Engineer: This site on HesB, an Fe-S cluster assembly protein from Paenibacillus, mixes greasy side chains, strand backbone and charges of both signs. How can a nanobody cover the hydrophobic part while satisfying the polar groups around it?

The target sequence is MKLEVTERAVACLQGEWGFEPGEFIRVYARYAGGGAEPYVLGIQKERPRGDGRQESTVAGGMTFFIEEGDMWFVQDKKVTIDATGPDIQFVLE

The starting nanobody is QVQLVESGGGSVQAGGSLRLSCAASGYTDSIGAIAWFRQAPGKGDERVAVIFTRTGSTNYADSVKGRFTISQDNAKNTVYLQMNSLKPEDTALYYCASRSPTVIDPLYANWGQGTQVTVSS

Predicted complex (target, then binder):
Amino acid sequence: MKLEVTERAVACLQGEWGFEPGEFIRVYARYAGGGAEPYVLGIQKERPRGDGRQESTVAGGMTFFIEEGDMWFVQDKKVTIDATGPDIQFVLE
Amino acid sequence: QVQLVESGGGSVQAGGSLRLSCAASGYTDSIGAIAWFRQAPGKGDERVAVIFTRTGSTNYADSVKGRFTISQDNAKNTVYLQMNSLKPEDTALYYCASRSPTVIDPLYANWGQGTQVTVSS
């Protein structure tokens, strides 16, 4: 599993959402119900617990991380956090 | 919880204007963005405008750029959608939805019930 964050995503998070350097941002999966894709990815400002395995990367001075409890949703894929305009998008590949 | 109530819909001739309101109540500190969506008969939902309440940043769908303006009045916990130069294709149920200031995923946290806009030629 690999976590990447694009410059477009950083610009969106800091410009539209008002996120700032030094913040910690958790990548998570949550149940959305229905359809062929029952889970969706999201991000949330949240400090890491520090008590388990995690994958992290720094972009725009912000630390993006995914903890072990969420990793089974993405398995061995690369997770890229990107943006189109004001919208954050998650690419799994 | 947050509740959203839309108002200001109605019928208008093409070229006319309407102003929609999205009034928020309840735990309004949990709102980081408010978006207006519309659903025309037989069509999927389209997000027409969004305002990020912390930064004041706005964004519009290409179909409404230059004609619609989203704004906020924080004292009244209300977001407005000024719709000018209305066209028959703007006919739809318009509704607002909110997002948390710290949580970003494909799901909006709260949804209003909507207000109907009908534009006749």

Analyst: All structures and outcomes here are model-based predictions, untested by experiment. Numbering runs sequentially along each chain, without an antibody scheme. Initially, the binder's CDR2 meets target Glu16, Trp17 and Pro86, while CDR3 lies along a target strand.

Engineer: With that as the baseline, what about valine in place of Ile104 and isoleucine in place of Asp105, in CDR3?

Analyst: They are predicted to destabilize the complex severely, leaving no reliable pose. Ile104 nestles against target Trp17, Phe19, Ile43 and Ile88, while Asp105 hydrogen-bonds to target Tyr28 and forms a salt bridge with Arg30. Valine offers less bulk, and isoleucine cannot make those polar bonds.

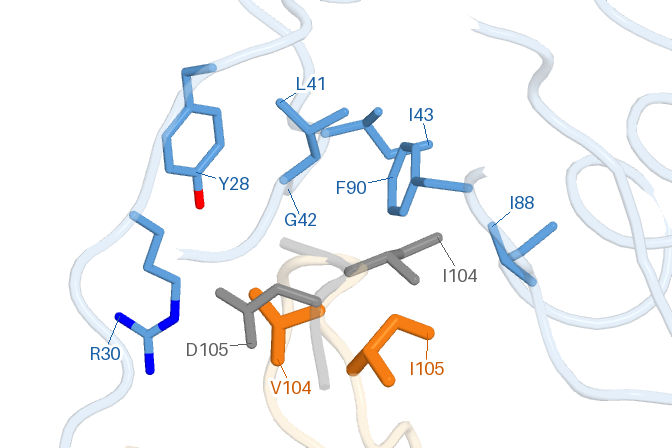
Valine at 104 and isoleucine at 105 near target Tyr28, Arg30 and Ile43, with old side chains gray, new ones orange and target residues blue. Only one of the repeated predictions is pictured each time, with dashes for its possible hydrogen bonds; only those that persist from model to model count as bonds in the text.

Engineer: And glutamine in place of Asn59 in CDR2, with arginine in place of Pro106 in CDR3?

Analyst: That is predicted to be very harmful, with no dependable pose. The original residues rest on target Pro86 and Val40, respectively. Losing proline's rigidity may matter, but the effects cannot be separated.

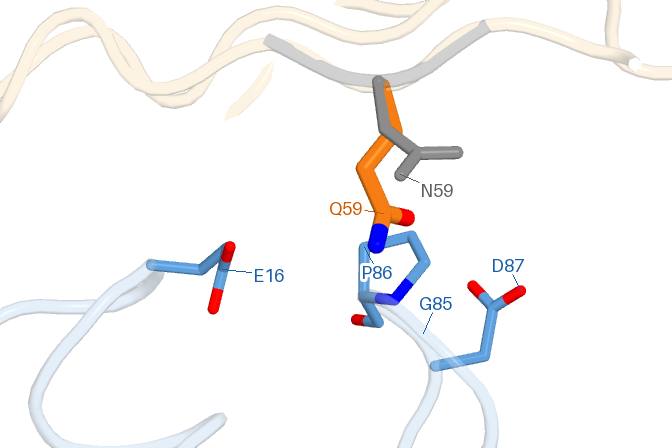
Glutamine at 59, overlaid on the earlier pose, near target Glu16, Pro86 and Asp87.

Engineer: Suppose we put lysine in place of Arg54, isoleucine in place of Val103 and glutamate in place of Asp105?

Analyst: The trio is predicted to destabilize the complex. Position 54, in CDR2, has no lasting contact either way. Residue 103 leaves target Gln44, residue 105 loses Tyr28 and Arg30, and binder Pro106 and Leu107 lose their packing, suggesting that CDR3 shifts.

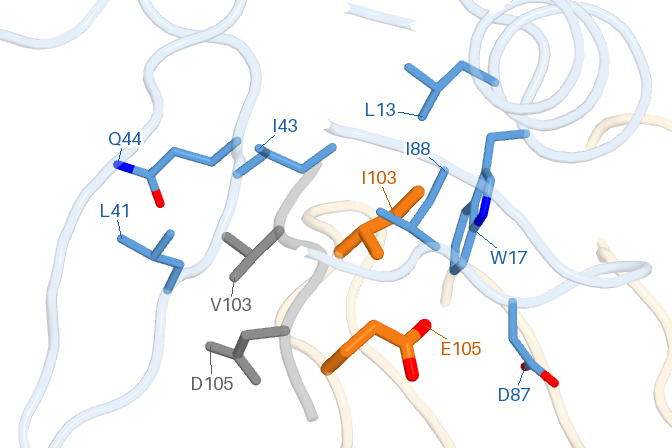
Isoleucine at 103 and glutamate at 105 near target Trp17, Leu41 and Gln44.

Engineer: What about lysine in place of Arg54, with aspartate in place of both Ser100 and Thr102 in CDR3?

Analyst: This is predicted to be helpful, and it becomes the baseline. Asp102 keeps threonine's backbone hydrogen bond to target Lys45 and adds a salt bridge. Lys54 now hydrogen-bonds to the backbone of target Gly18, despite lying near the like-charged Lys45. Position 100 still only grazes target Trp17. Either new bond could contribute.

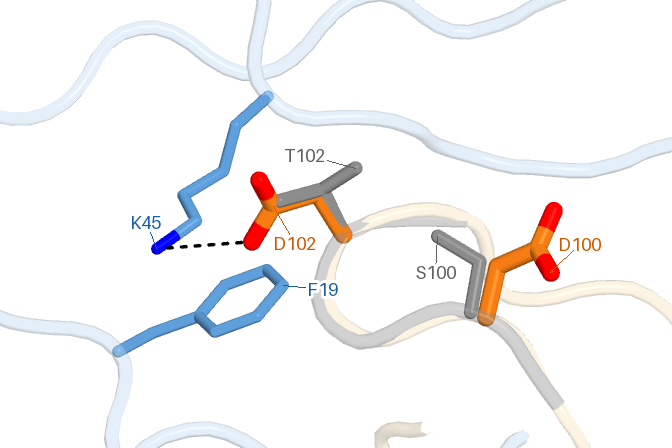
Aspartates at 100 and 102 with target Phe19 and Lys45.

Engineer: How do isoleucine in place of Lys54 and valine in place of Thr55 fare?

Analyst: They are predicted to be strongly harmful, and no trustworthy pose emerges. Lys54 and Thr55 bond to the target backbone at Gly18 and Glu16, which purely hydrocarbon side chains probably cannot replace.

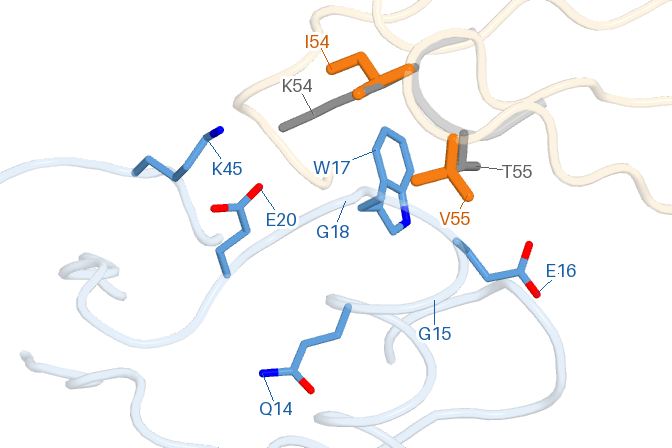
Isoleucine at 54 and valine at 55 near target Glu16 and Gly18.

Engineer: And leucine in place of Pro101, valine in place of Ile104 and asparagine in place of Asp105?

Analyst: The set is predicted to destabilize the complex greatly. Position 101 stays clear of the target. Val104 trades target Phe19 for Leu13, and neutral Asn105 merely brushes Tyr28 and Arg30, losing the hydrogen bond and salt bridge. Binder Val103 and Leu107 also lose packing.

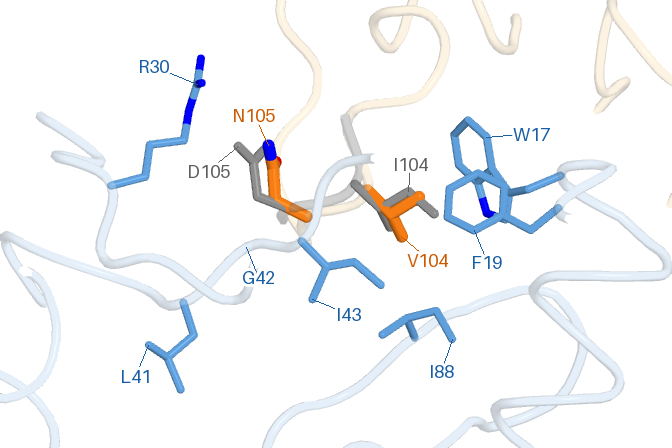
Valine at 104 and asparagine at 105 near target Phe19, Arg30 and Ile43.

Engineer: What happens with isoleucine in place of Phe52, in CDR2, and valine in place of Ile104?

Analyst: The pair is predicted to be very harmful. Residue 52 keeps target Glu16 and Trp17 but loses Pro86. Val104 stays in the hydrophobic patch without the backbone bond to target Ile43, and Lys54 leaves Gly18. A new salt bridge from binder Arg99 to target Asp87 apparently cannot compensate.

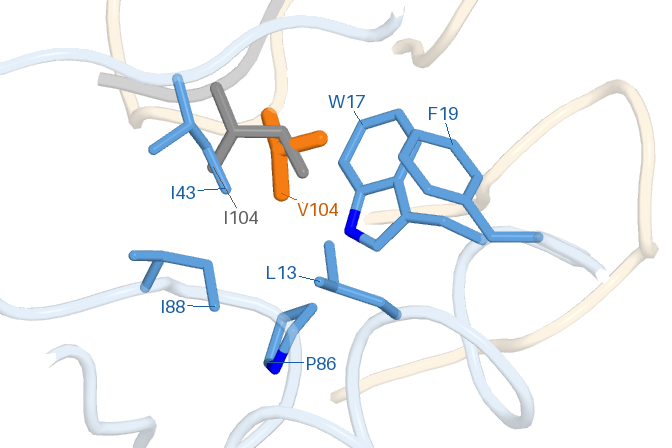
Valine at 104 among target Leu13, Trp17, Phe19, Ile43 and Ile88.

Engineer: And tyrosine in place of Phe52, alone?

Analyst: It is predicted to destabilize the complex. Tyrosine keeps the ring's packing and adds a hydrogen bond to the backbone of target Pro86, so the contacts don't explain the loss. Perhaps stripping water from the hydroxyl costs more than the bond returns.

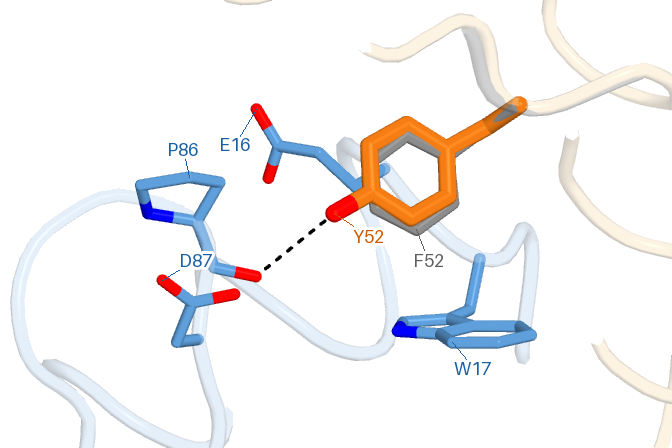
Tyrosine at 52 beside target Glu16, Trp17 and Pro86.

Engineer: What about tryptophan in place of Ser57, with phenylalanine in place of both Ile104 and Leu107?

Analyst: These are predicted to be severely harmful, leaving the pose unresolved. Ser57 hydrogen-bonds to target Glu16, Ile104 occupies the hydrophobic patch, and Leu107 lies against target Arg30. The large rings may crowd the interface.

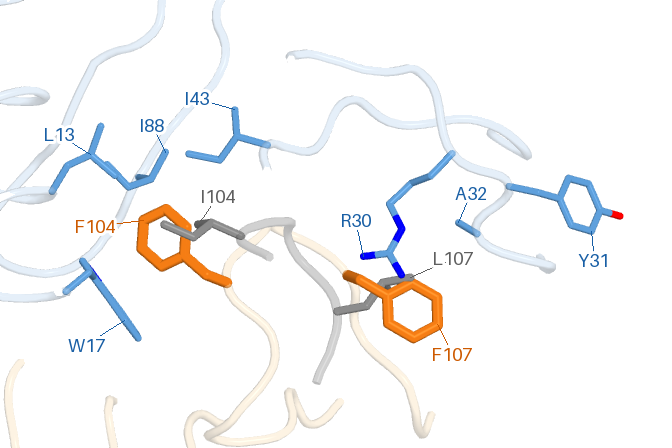
Phenylalanines at 104 and 107 near target Trp17, Arg30 and Ile43.

Engineer: How about just methionine in place of Lys54?

Analyst: That change is predicted to be harmful. Methionine gives up the bond and packing at target Gly18 and only skims Trp17. Lysine's amino group seems worth having, even near target Lys45.

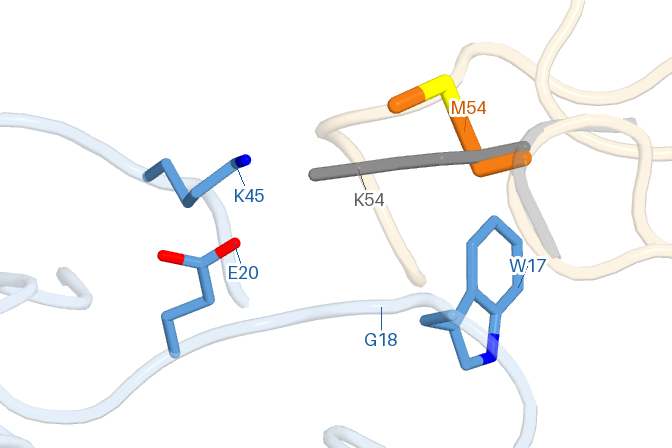
Methionine at 54 near target Trp17, Gly18, Glu20 and Lys45.

Engineer: And tryptophan in place of Arg99, in CDR3, with alanine in place of Asp102?

Analyst: Together they are predicted to destabilize the complex sharply. Trp99 leans on target Trp17 as arginine does. Ala102 keeps the backbone bond to target Lys45 but forfeits the salt bridge, and Leu107 leaves target Arg30. The missing charge is a plausible cause, though tryptophan may share the blame.

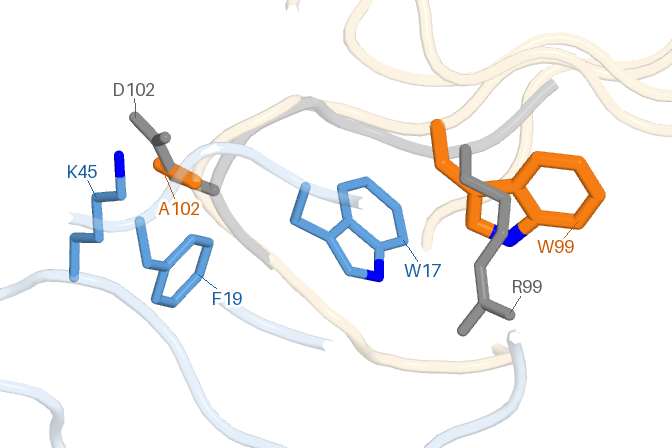
Tryptophan at 99 and alanine at 102 with target Trp17, Phe19 and Lys45.

Engineer: What do isoleucine in place of Val103 and glutamate in place of Asp105 do on this baseline?

Analyst: Here they are predicted to stabilize the complex, and both are carried forward. Ile103 stays on target Gln44. The longer Glu105 preserves the bonds to target Tyr28 and Arg30 and adds packing against Tyr28 and Val40, though Leu107 loses Arg30. This design differs from the third trial's only by Asp100 and Asp102, which may hold CDR3 so that the longer side chains fit.

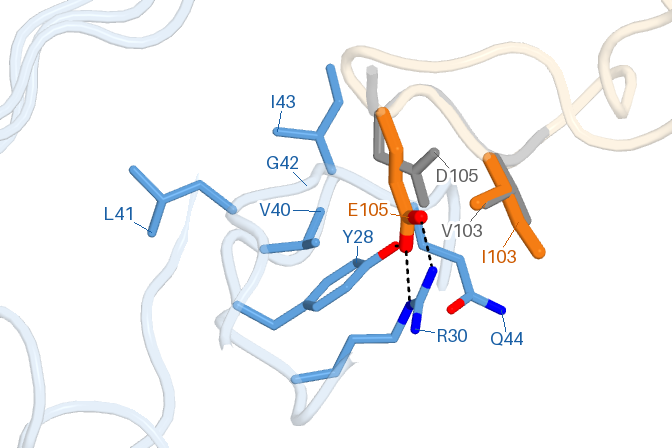
Isoleucine at 103 and glutamate at 105 with target Tyr28, Arg30, Val40 and Gln44.

Engineer: And glutamine in place of Ser57, with valine in place of Asp102?

Analyst: That combination is predicted to be highly harmful. Gln57 touches target Glu16 without serine's hydrogen bond. Val102 abandons target Lys45 for Gln44, while binder Ile103 and Lys54 lose their partners. Both loops appear disturbed, although Arg99 gains a salt bridge to target Asp87.

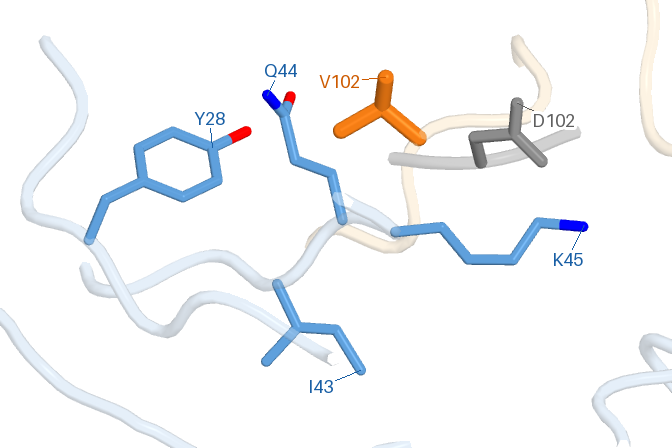
Valine at 102 near target Gln44 and Lys45.

Engineer: What about glutamate in place of Leu107?

Analyst: It is predicted to be helpful and joins the baseline. Neither residue touches the target consistently, so contacts offer no explanation. A charged side chain may simply suit a water-exposed position.

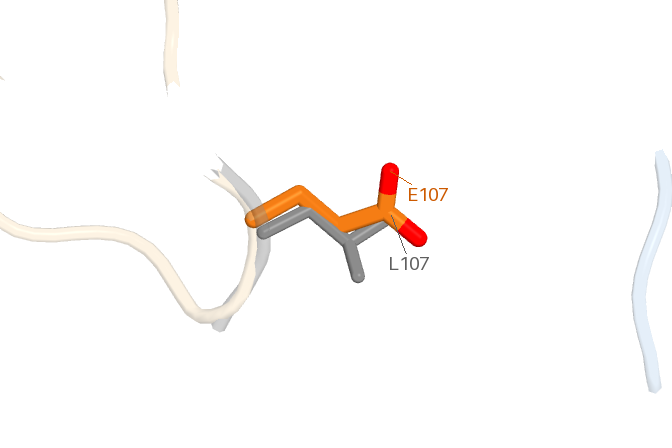
Glutamate at 107, with no target residue close enough to draw.

Engineer: And valine in place of Asp102, aspartate in place of Ile103 and leucine in place of Ile104?

Analyst: They are predicted to destabilize the complex heavily. Residues 102 and 103 barely reach target Lys45 and Gln44, and Leu104 loses Ile88. The backbone bonds to target Lys45 and Ile43 vanish, suggesting that CDR3 peels off the strand.

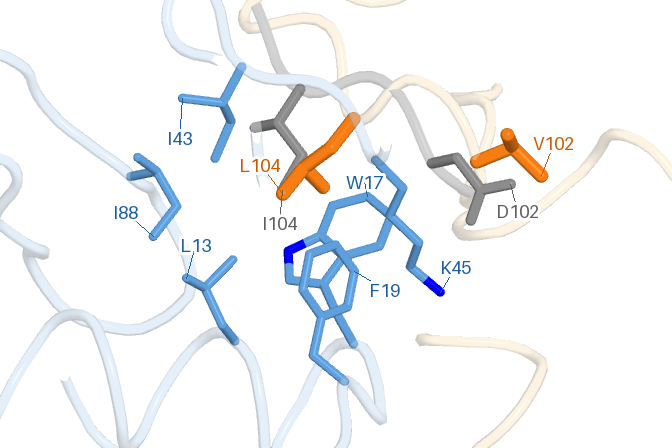
Valine at 102 and leucine at 104 near target Ile43, Lys45 and Ile88.

Engineer: How does tryptophan in place of Ile104 fare?

Analyst: It is predicted to be harmful. Tryptophan retains the backbone bond to target Ile43 but exchanges Phe19 for Asp87, while binder Pro106 loses its contact with target Phe90. The patch probably fits isoleucine's shape better.

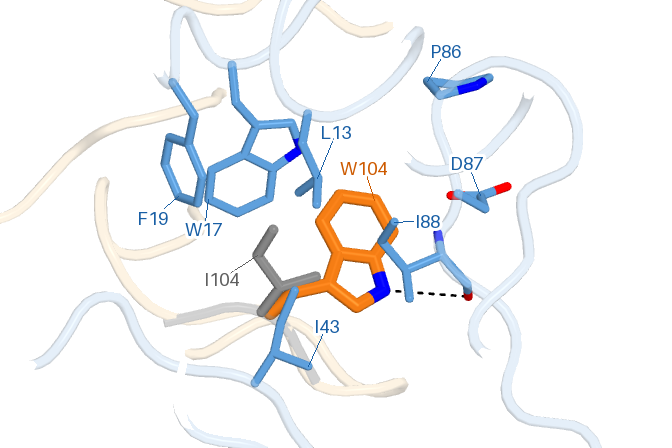
Tryptophan at 104 among target Trp17, Phe19, Ile43, Asp87 and Ile88.

Engineer: Which design is best overall?

Analyst: The one carrying Lys54, Asp100, Asp102, Ile103, Glu105 and Glu107. It is predicted to form a much more stable complex than the start, with a confidently modelled interface in which Lys54 also pairs with target Glu20.

Its sequence is QVQLVESGGGSVQAGGSLRLSCAASGYTDSIGAIAWFRQAPGKGDERVAVIFTKTGSTNYADSVKGRFTISQDNAKNTVYLQMNSLKPEDTALYYCASRDPDIIEPEYANWGQGTQVTVSS

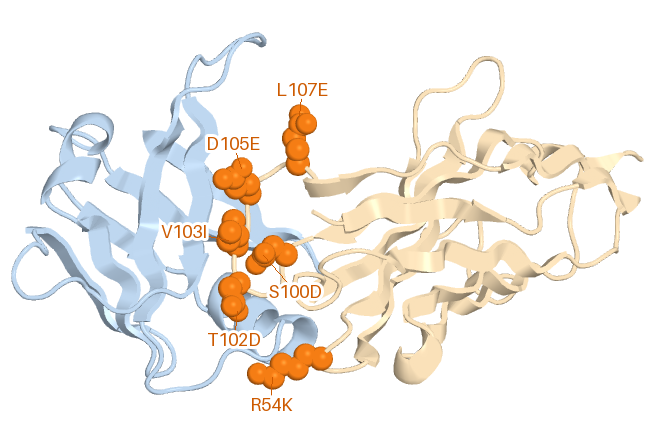
The final complex, with the target pale blue, the binder pale orange and changed side chains as orange spheres.

Engineer: So what does this target want from a binder?

Analyst: The predictions favor a CDR3 whose backbone pairs with target Ile43 and Lys45, with Ile104 in the hydrophobic patch around Trp17. They favor acids on either side: Asp102 for target Lys45, and Glu105, given Asp100 and Asp102, for target Tyr28 and Arg30. In CDR2, they favor Phe52 against target Trp17 and Pro86, with Lys54, Thr55 and Ser57 hydrogen-bonding to target Gly18 and Glu16.

They discourage tyrosine at 52, methionine at 54 and tryptophan at 104. Smaller residues at 104 and neutral ones at 102 or 105 also look best avoided, though that evidence comes only from combined changes.